The target was a bacterial transposase IS200-like domain-containing protein.

Target sequence: MSHYRRANAINATYFFTVVTYHRQTFLCDEPVRKALRNAIEKVRAQYPFDIDTWVLLPDHIHTIWTLPKNDANFSLRWQLIKRYVTQECGVLLNRPEWRTASKIKHKESTLWQRRFWEHQIRDEHDYQTHMDYCHYNPVKHGLVTRVQDWEYSSFHQHVKLGTYPTDWAGEGVVGAGEFGEASGI

Starting minibinder sequence: MAALSEEERKQVDRLLEKLLADEKFSGKDLDRKDVFDFLKEHFPGNFAKAAKLFFGLWFKYRRRRR

All structures and effects here were computed rather than measured, each effect reflecting how a model rated the predicted interface.

Variant 1 made the edits R62L, R63E and R66E at the binder's C-terminal end, and predicted affinity fell. Positions 62 and 63 lay in helix 3 and position 66 in the tail beyond it, so this end became much less positive. Neither the start nor the variant could be placed reliably on the target, leaving no contacts to explain the drop. The start remained the current lead.

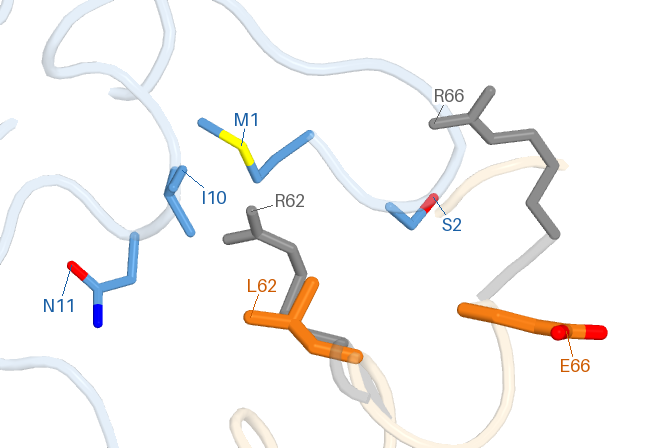
R62L and R66E near target M1, S2, I10 and N11, with the old binder laid onto the new pose, old side chains in gray, new ones in orange and target residues in blue. The close-ups each come from a single predicted structure, whose polar contacts are dashed; the text goes by what most predictions agree on, which may be fewer bonds.

Variant 2 combined K33R in helix 2 with F55H in helix 3. Predicted affinity rose sharply, and a well-defined binding mode appeared. Binder R33 rested on target L161, while binder H55 sat against target Y127, Q128, M131 and Y164 and hydrogen-bonded to the backbone of target T163. Histidine offers a flat ring with polar nitrogens that phenylalanine lacks, which may have suited this partly polar site, although the edits were not tested separately. This became the current lead.

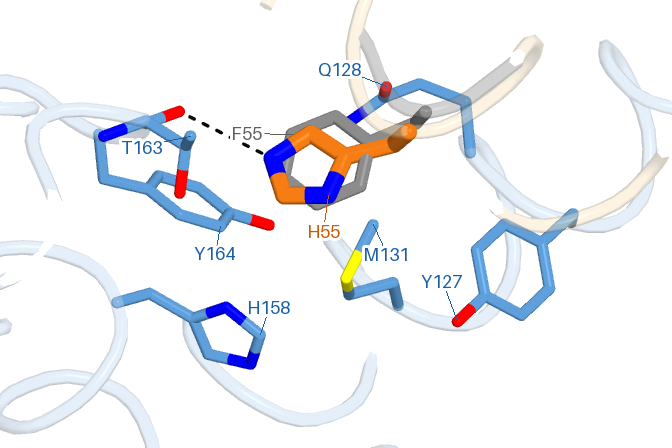
F55H among target Y127, Q128, M131, H158, T163 and Y164.

Variant 3, with R9M in helix 1 and R66E in the tail, was computed to be strongly unfavorable. In the current lead, binder R9 lay against target H125 and binder R66 grazed target K69. Glutamate might have been expected to suit a nearby lysine, but the variant had no dependable placement, and the old contacts did not explain so large a loss.

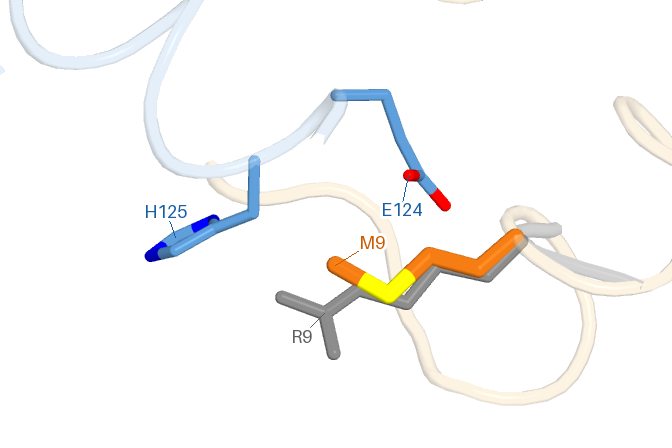
R9M near target E124 and H125, with the variant laid onto the earlier design's pose.

Variant 4 paired A3L in the N-terminal loop with R63A, and predicted affinity decreased steeply. Binder A3 had only brushed target H125, whereas binder R63 had leaned on target I10 and shared a main-chain hydrogen bond with target N11. The binding mode was now uncertain. Alanine retains the backbone atoms for that bond, so any harm from R63A may have come from losing a long side chain that held the helix end in place.

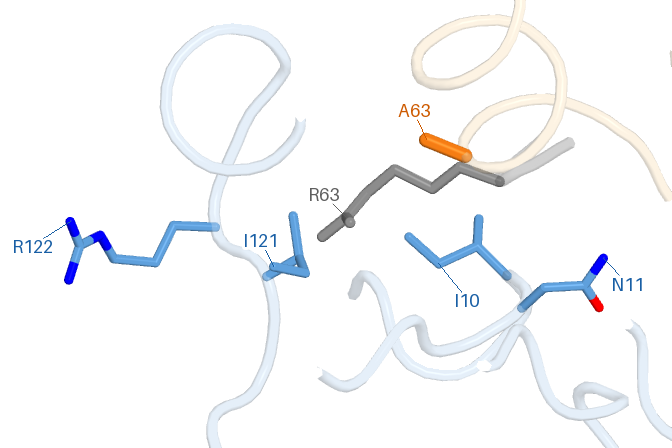
R63A near target I10, N11, I121 and R122.

Variant 5 introduced M1Y and H55L, which together were predicted to be very harmful. Binder M1 had nestled against target Q128, D132 and Y164, its backbone hydrogen-bonded to target D132 and E171. No reliable complex remained after the edits. Tyrosine may have been too bulky and rigid for the methionine's place, and leucine could not reproduce the side-chain hydrogen bond from binder H55 to target T163.

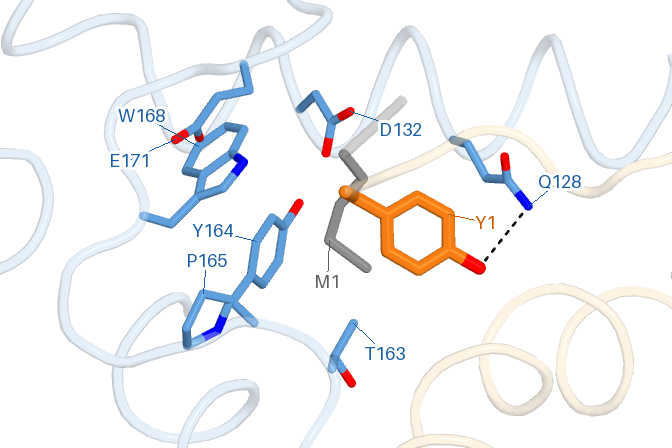
M1Y among target Q128, D132, T163, Y164, P165, W168 and E171.

Variant 6 carried L4V in the N-terminal loop and F36Y in helix 2. Predicted affinity fell far below that of the current lead. Binder L4 had made glancing contact with target E124, and binder F36 had covered target L161, G162 and T163. The variant could not be placed with confidence. Burying the added hydroxyl without a partner was one possible cost, but L4V could also have contributed.

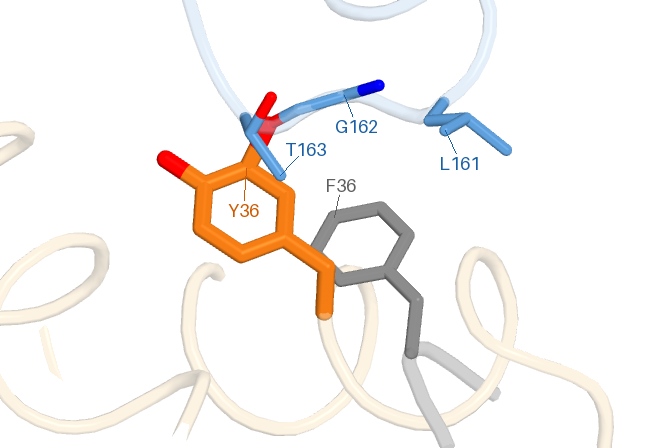
F36Y beside target L161, G162 and T163.

In variant 7, R9Y, A51I and H55F brought a large decrease in predicted affinity. Binder R9 had contacted target H125, and binder A51, in helix 3, had touched target T163. Restoring phenylalanine at position 55 kept a ring but removed its ability to hydrogen-bond to that threonine's backbone. This may be why the binding mode became unclear again, though the other edits added awkward shapes of their own.

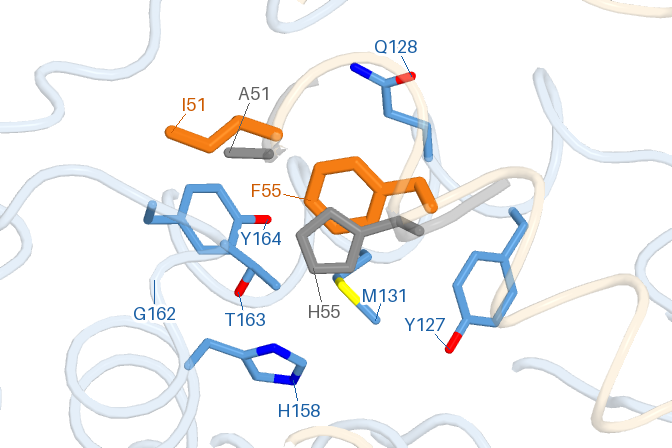
H55F and A51I with target Y127, Q128, M131, H158, G162, T163 and Y164.

Variant 8 made R33S, H55F and F59V, a set computed to be highly unfavorable. Binder F59, in helix 3, had spanned target T13, I121, D123, E124 and Y127, and binder R33 had reached target L161. No trustworthy arrangement survived. Valine and serine were probably too short to cover those surfaces, and the polar ring at position 55 was gone too, so no single edit could be blamed.

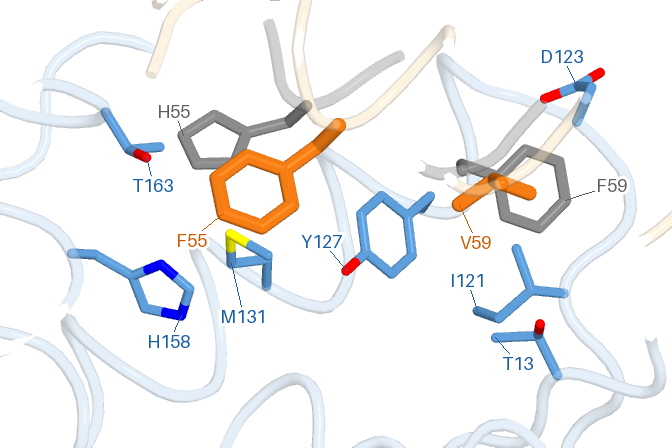
H55F and F59V with target T13, I121, D123, Y127, M131, H158 and T163.

Variant 9 joined H55F to R62F, and predicted affinity fell steeply. Binder R62 had formed a salt bridge with target D50 and used its backbone to hydrogen-bond to target N11. The variant had no settled position on the target. Every replacement of binder H55 had ended this way, suggesting that the histidine mattered, though each had come with other edits. Variant 2 was still the current lead.

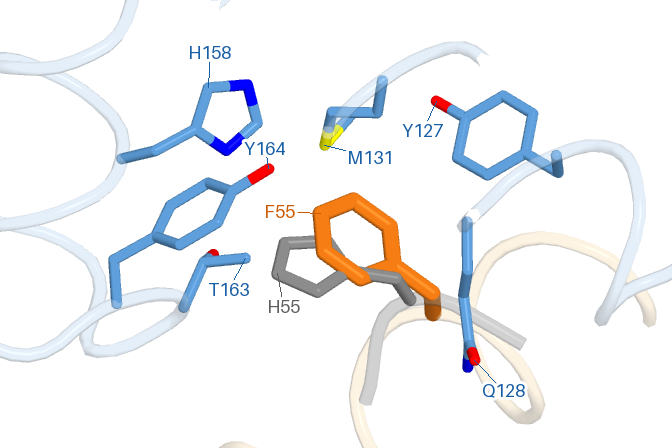
H55F among target Y127, Q128, M131, H158, T163 and Y164.

Variant 10, with N46D and R66Q, was predicted to be helpful. Binder position 46, in the loop before helix 3, had no lasting target contact before or after. Where binder R66 had only skimmed target K69, Q66 hydrogen-bonded to it. A neutral amide plausibly suited the lysine better than another positive charge, although an indirect effect of N46D could not be excluded. Both edits were carried into the current lead.

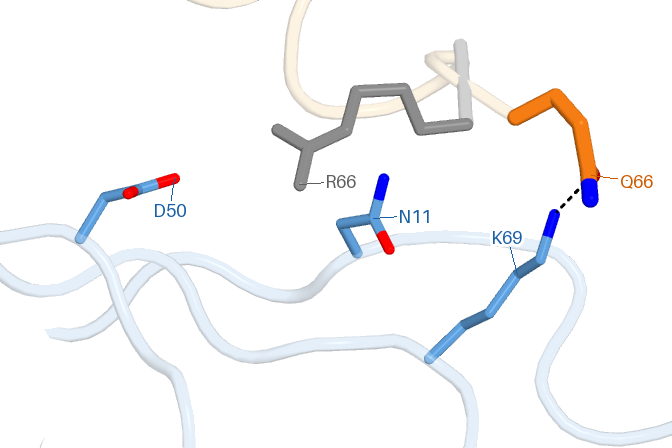
R66Q near target N11, D50 and K69.

Variant 11 tried A3P and R63K, and predicted affinity decreased greatly. Binder P3 brushed target H125 much as alanine had. Binder K63 lay against target I10 but lacked the main-chain hydrogen bond that R63 had made with target N11. Preserving the charge was therefore not enough in this pair, perhaps because arginine's shape helped align the backbone.

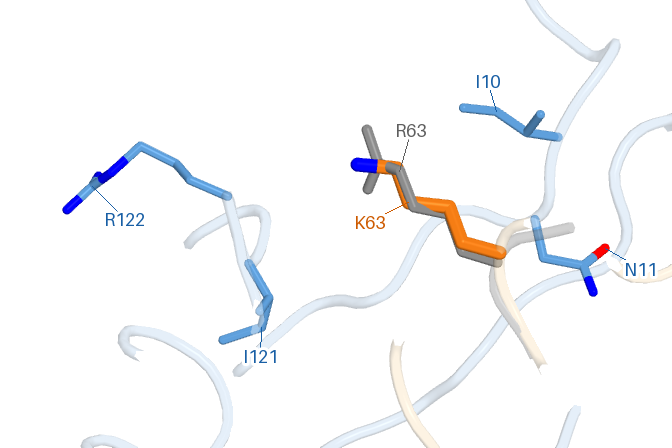
R63K near target I10, N11, I121 and R122.

Variant 12 combined R32Q in helix 2 with R63K and was computed to be strongly unfavorable. Binder R32 had engaged target D52 through a salt bridge and a hydrogen bond to its backbone; Q32 kept only the contact with target L161. Binder K63 merely grazed target I10 and N11. Elsewhere, binder H55 switched its hydrogen bond from target T163 to Q128, and binder M1 lost its bond to target D132. Weakening the grip at the edited sites may have let the whole binder shift.

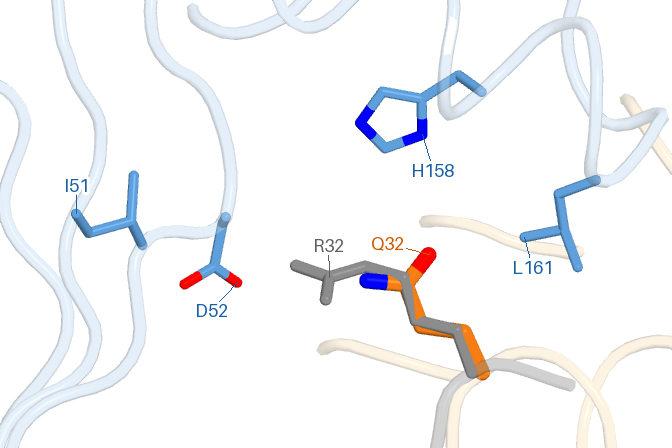
R32Q near target I51, D52, H158 and L161.

With M1Q and R63T in variant 13, predicted affinity fell by a wide margin. Binder Q1 retained the main-chain bond to target E171, but lost methionine's packing against target Q128, Y164 and W168 and the bond to target D132. A polar amide probably suited those aromatic rings poorly. Binder T63 no longer hydrogen-bonded to target N11, binder R65 let go of target N11 and D50, and binder R33 left target L161. New contacts from binder R9 to target D123 and binder F59 to target R122 apparently did not compensate.

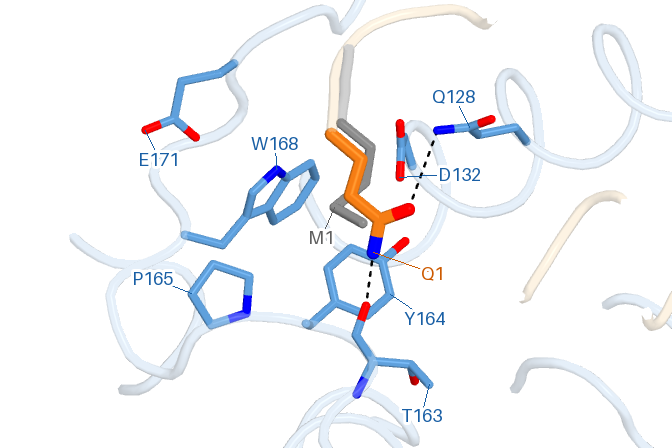
M1Q among target Q128, D132, T163, Y164, P165, W168 and E171.

Variant 14 placed G56A and K60E in helix 3, and the pair was predicted to be very harmful. Binder A56 met target E124 more fully than glycine had, but binder E60 put a negative charge beside that glutamate, where K60 had formed a salt bridge. Repulsion was a likely contributor. Binder R33 also left target L161, and binder H55 again traded its hydrogen bond with target T163 for one with Q128.

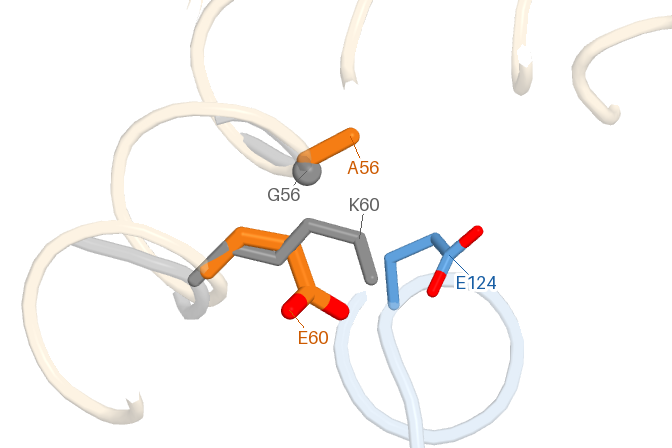
K60E and G56A beside target E124.

Variant 15 carried L4M, R9P and K60L. Predicted affinity decreased sharply, leaving variant 10 as the current lead. Binder M4 gained contact with target H125, but the salt bridges from binder R9 and K60 to target E124 gave way to faint contacts, and binder D13 now sat near that like charge. Binder M1 also lost its hydrogen bonds to target D132 and E171 and its packing against target Y164. Proline may have distorted helix 1 and displaced the N-terminus, while the target glutamate was left without its positive partners.

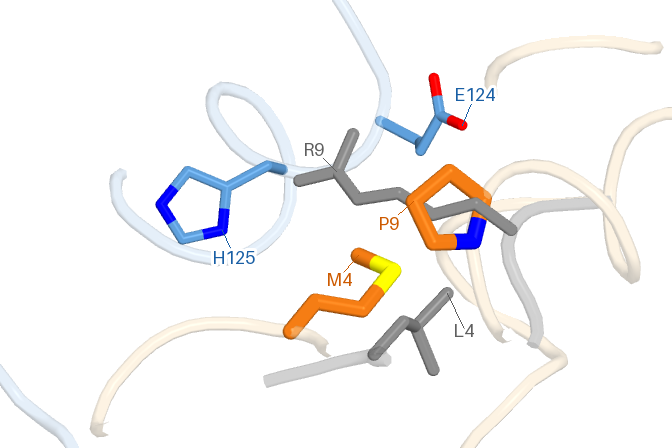
R9P and L4M near target E124 and H125.

Variant 16 made R9S, A51R and R62M, and predicted affinity increased. Binder S9 replaced the salt bridge to target E124 with a hydrogen bond. Binder R51 reached beyond alanine's contact with target T163 to lie along Y164 and P165 as well, and hydrogen-bonded to the backbone of target G162. Binder M62 gave up the salt bridge to target D50 but kept the packing against target D50 and T66 and the backbone bond to target N11. Binder F47 gained contact with target G162, while binder F54 left target L161. Wider coverage of the target loop plausibly outweighed the lost charge pairs, though no edit was isolated. All three were kept.

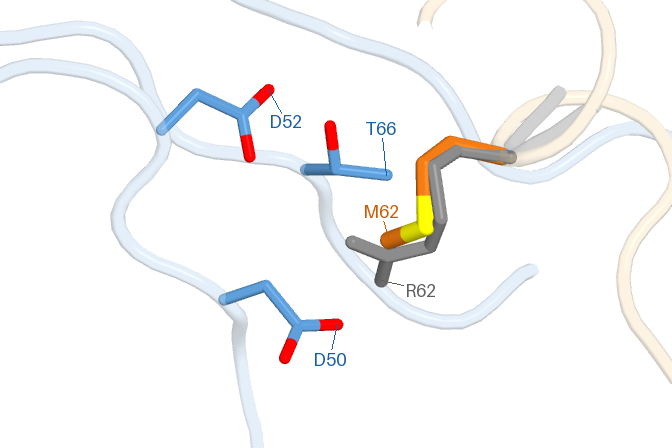
R62M near target D50, D52 and T66.

The best design by prediction was variant 16, carrying R9S, K33R, N46D, A51R, F55H, R62M and R66Q. It had a confidently modelled interface and far higher predicted affinity than the start.

Final sequence: MAALSEEESKQVDRLLEKLLADEKFSGKDLDRRDVFDFLKEHFPGDFAKARKLFHGLWFKYMRRRQ

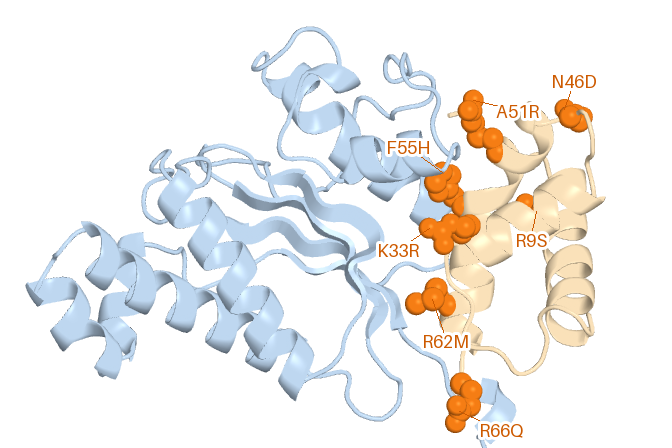
The whole final complex, with the target in pale blue, the binder in pale orange and side chains that differ from the start as orange spheres.

Because edits always came in groups, the preferences at single positions remained inferences. The predictions favored an interface centered on binder helix 3, with a hydrogen-bonding ring, H55, beside target Y127, M131 and T163, and a large aromatic, F59, over target I121 and Y127. They favored covering target L161 to P165 with binder F36 and the long side chains of R33 and R51. Positive charges at binder R32 and K60 suited target D52 and E124, respectively. At the binder's ends, the preferred arrangement had flexible, hydrophobic M1 against target Y164 and W168, R63 and R65 bonded through their backbones to target N11, and neutral, polar Q66 in the tail. Charge appeared dispensable at binder positions 9 and 62, where serine and methionine preserved contact.

The predictions disfavored variants that replaced binder H55 or R63, even with similar residues, put tyrosine or glutamine at position 1, added a hydroxyl to F36 or shortened F59. They also weighed against those that put proline in helix 1, neutralized binder R32, or removed or reversed the charge of binder K60 opposite target E124.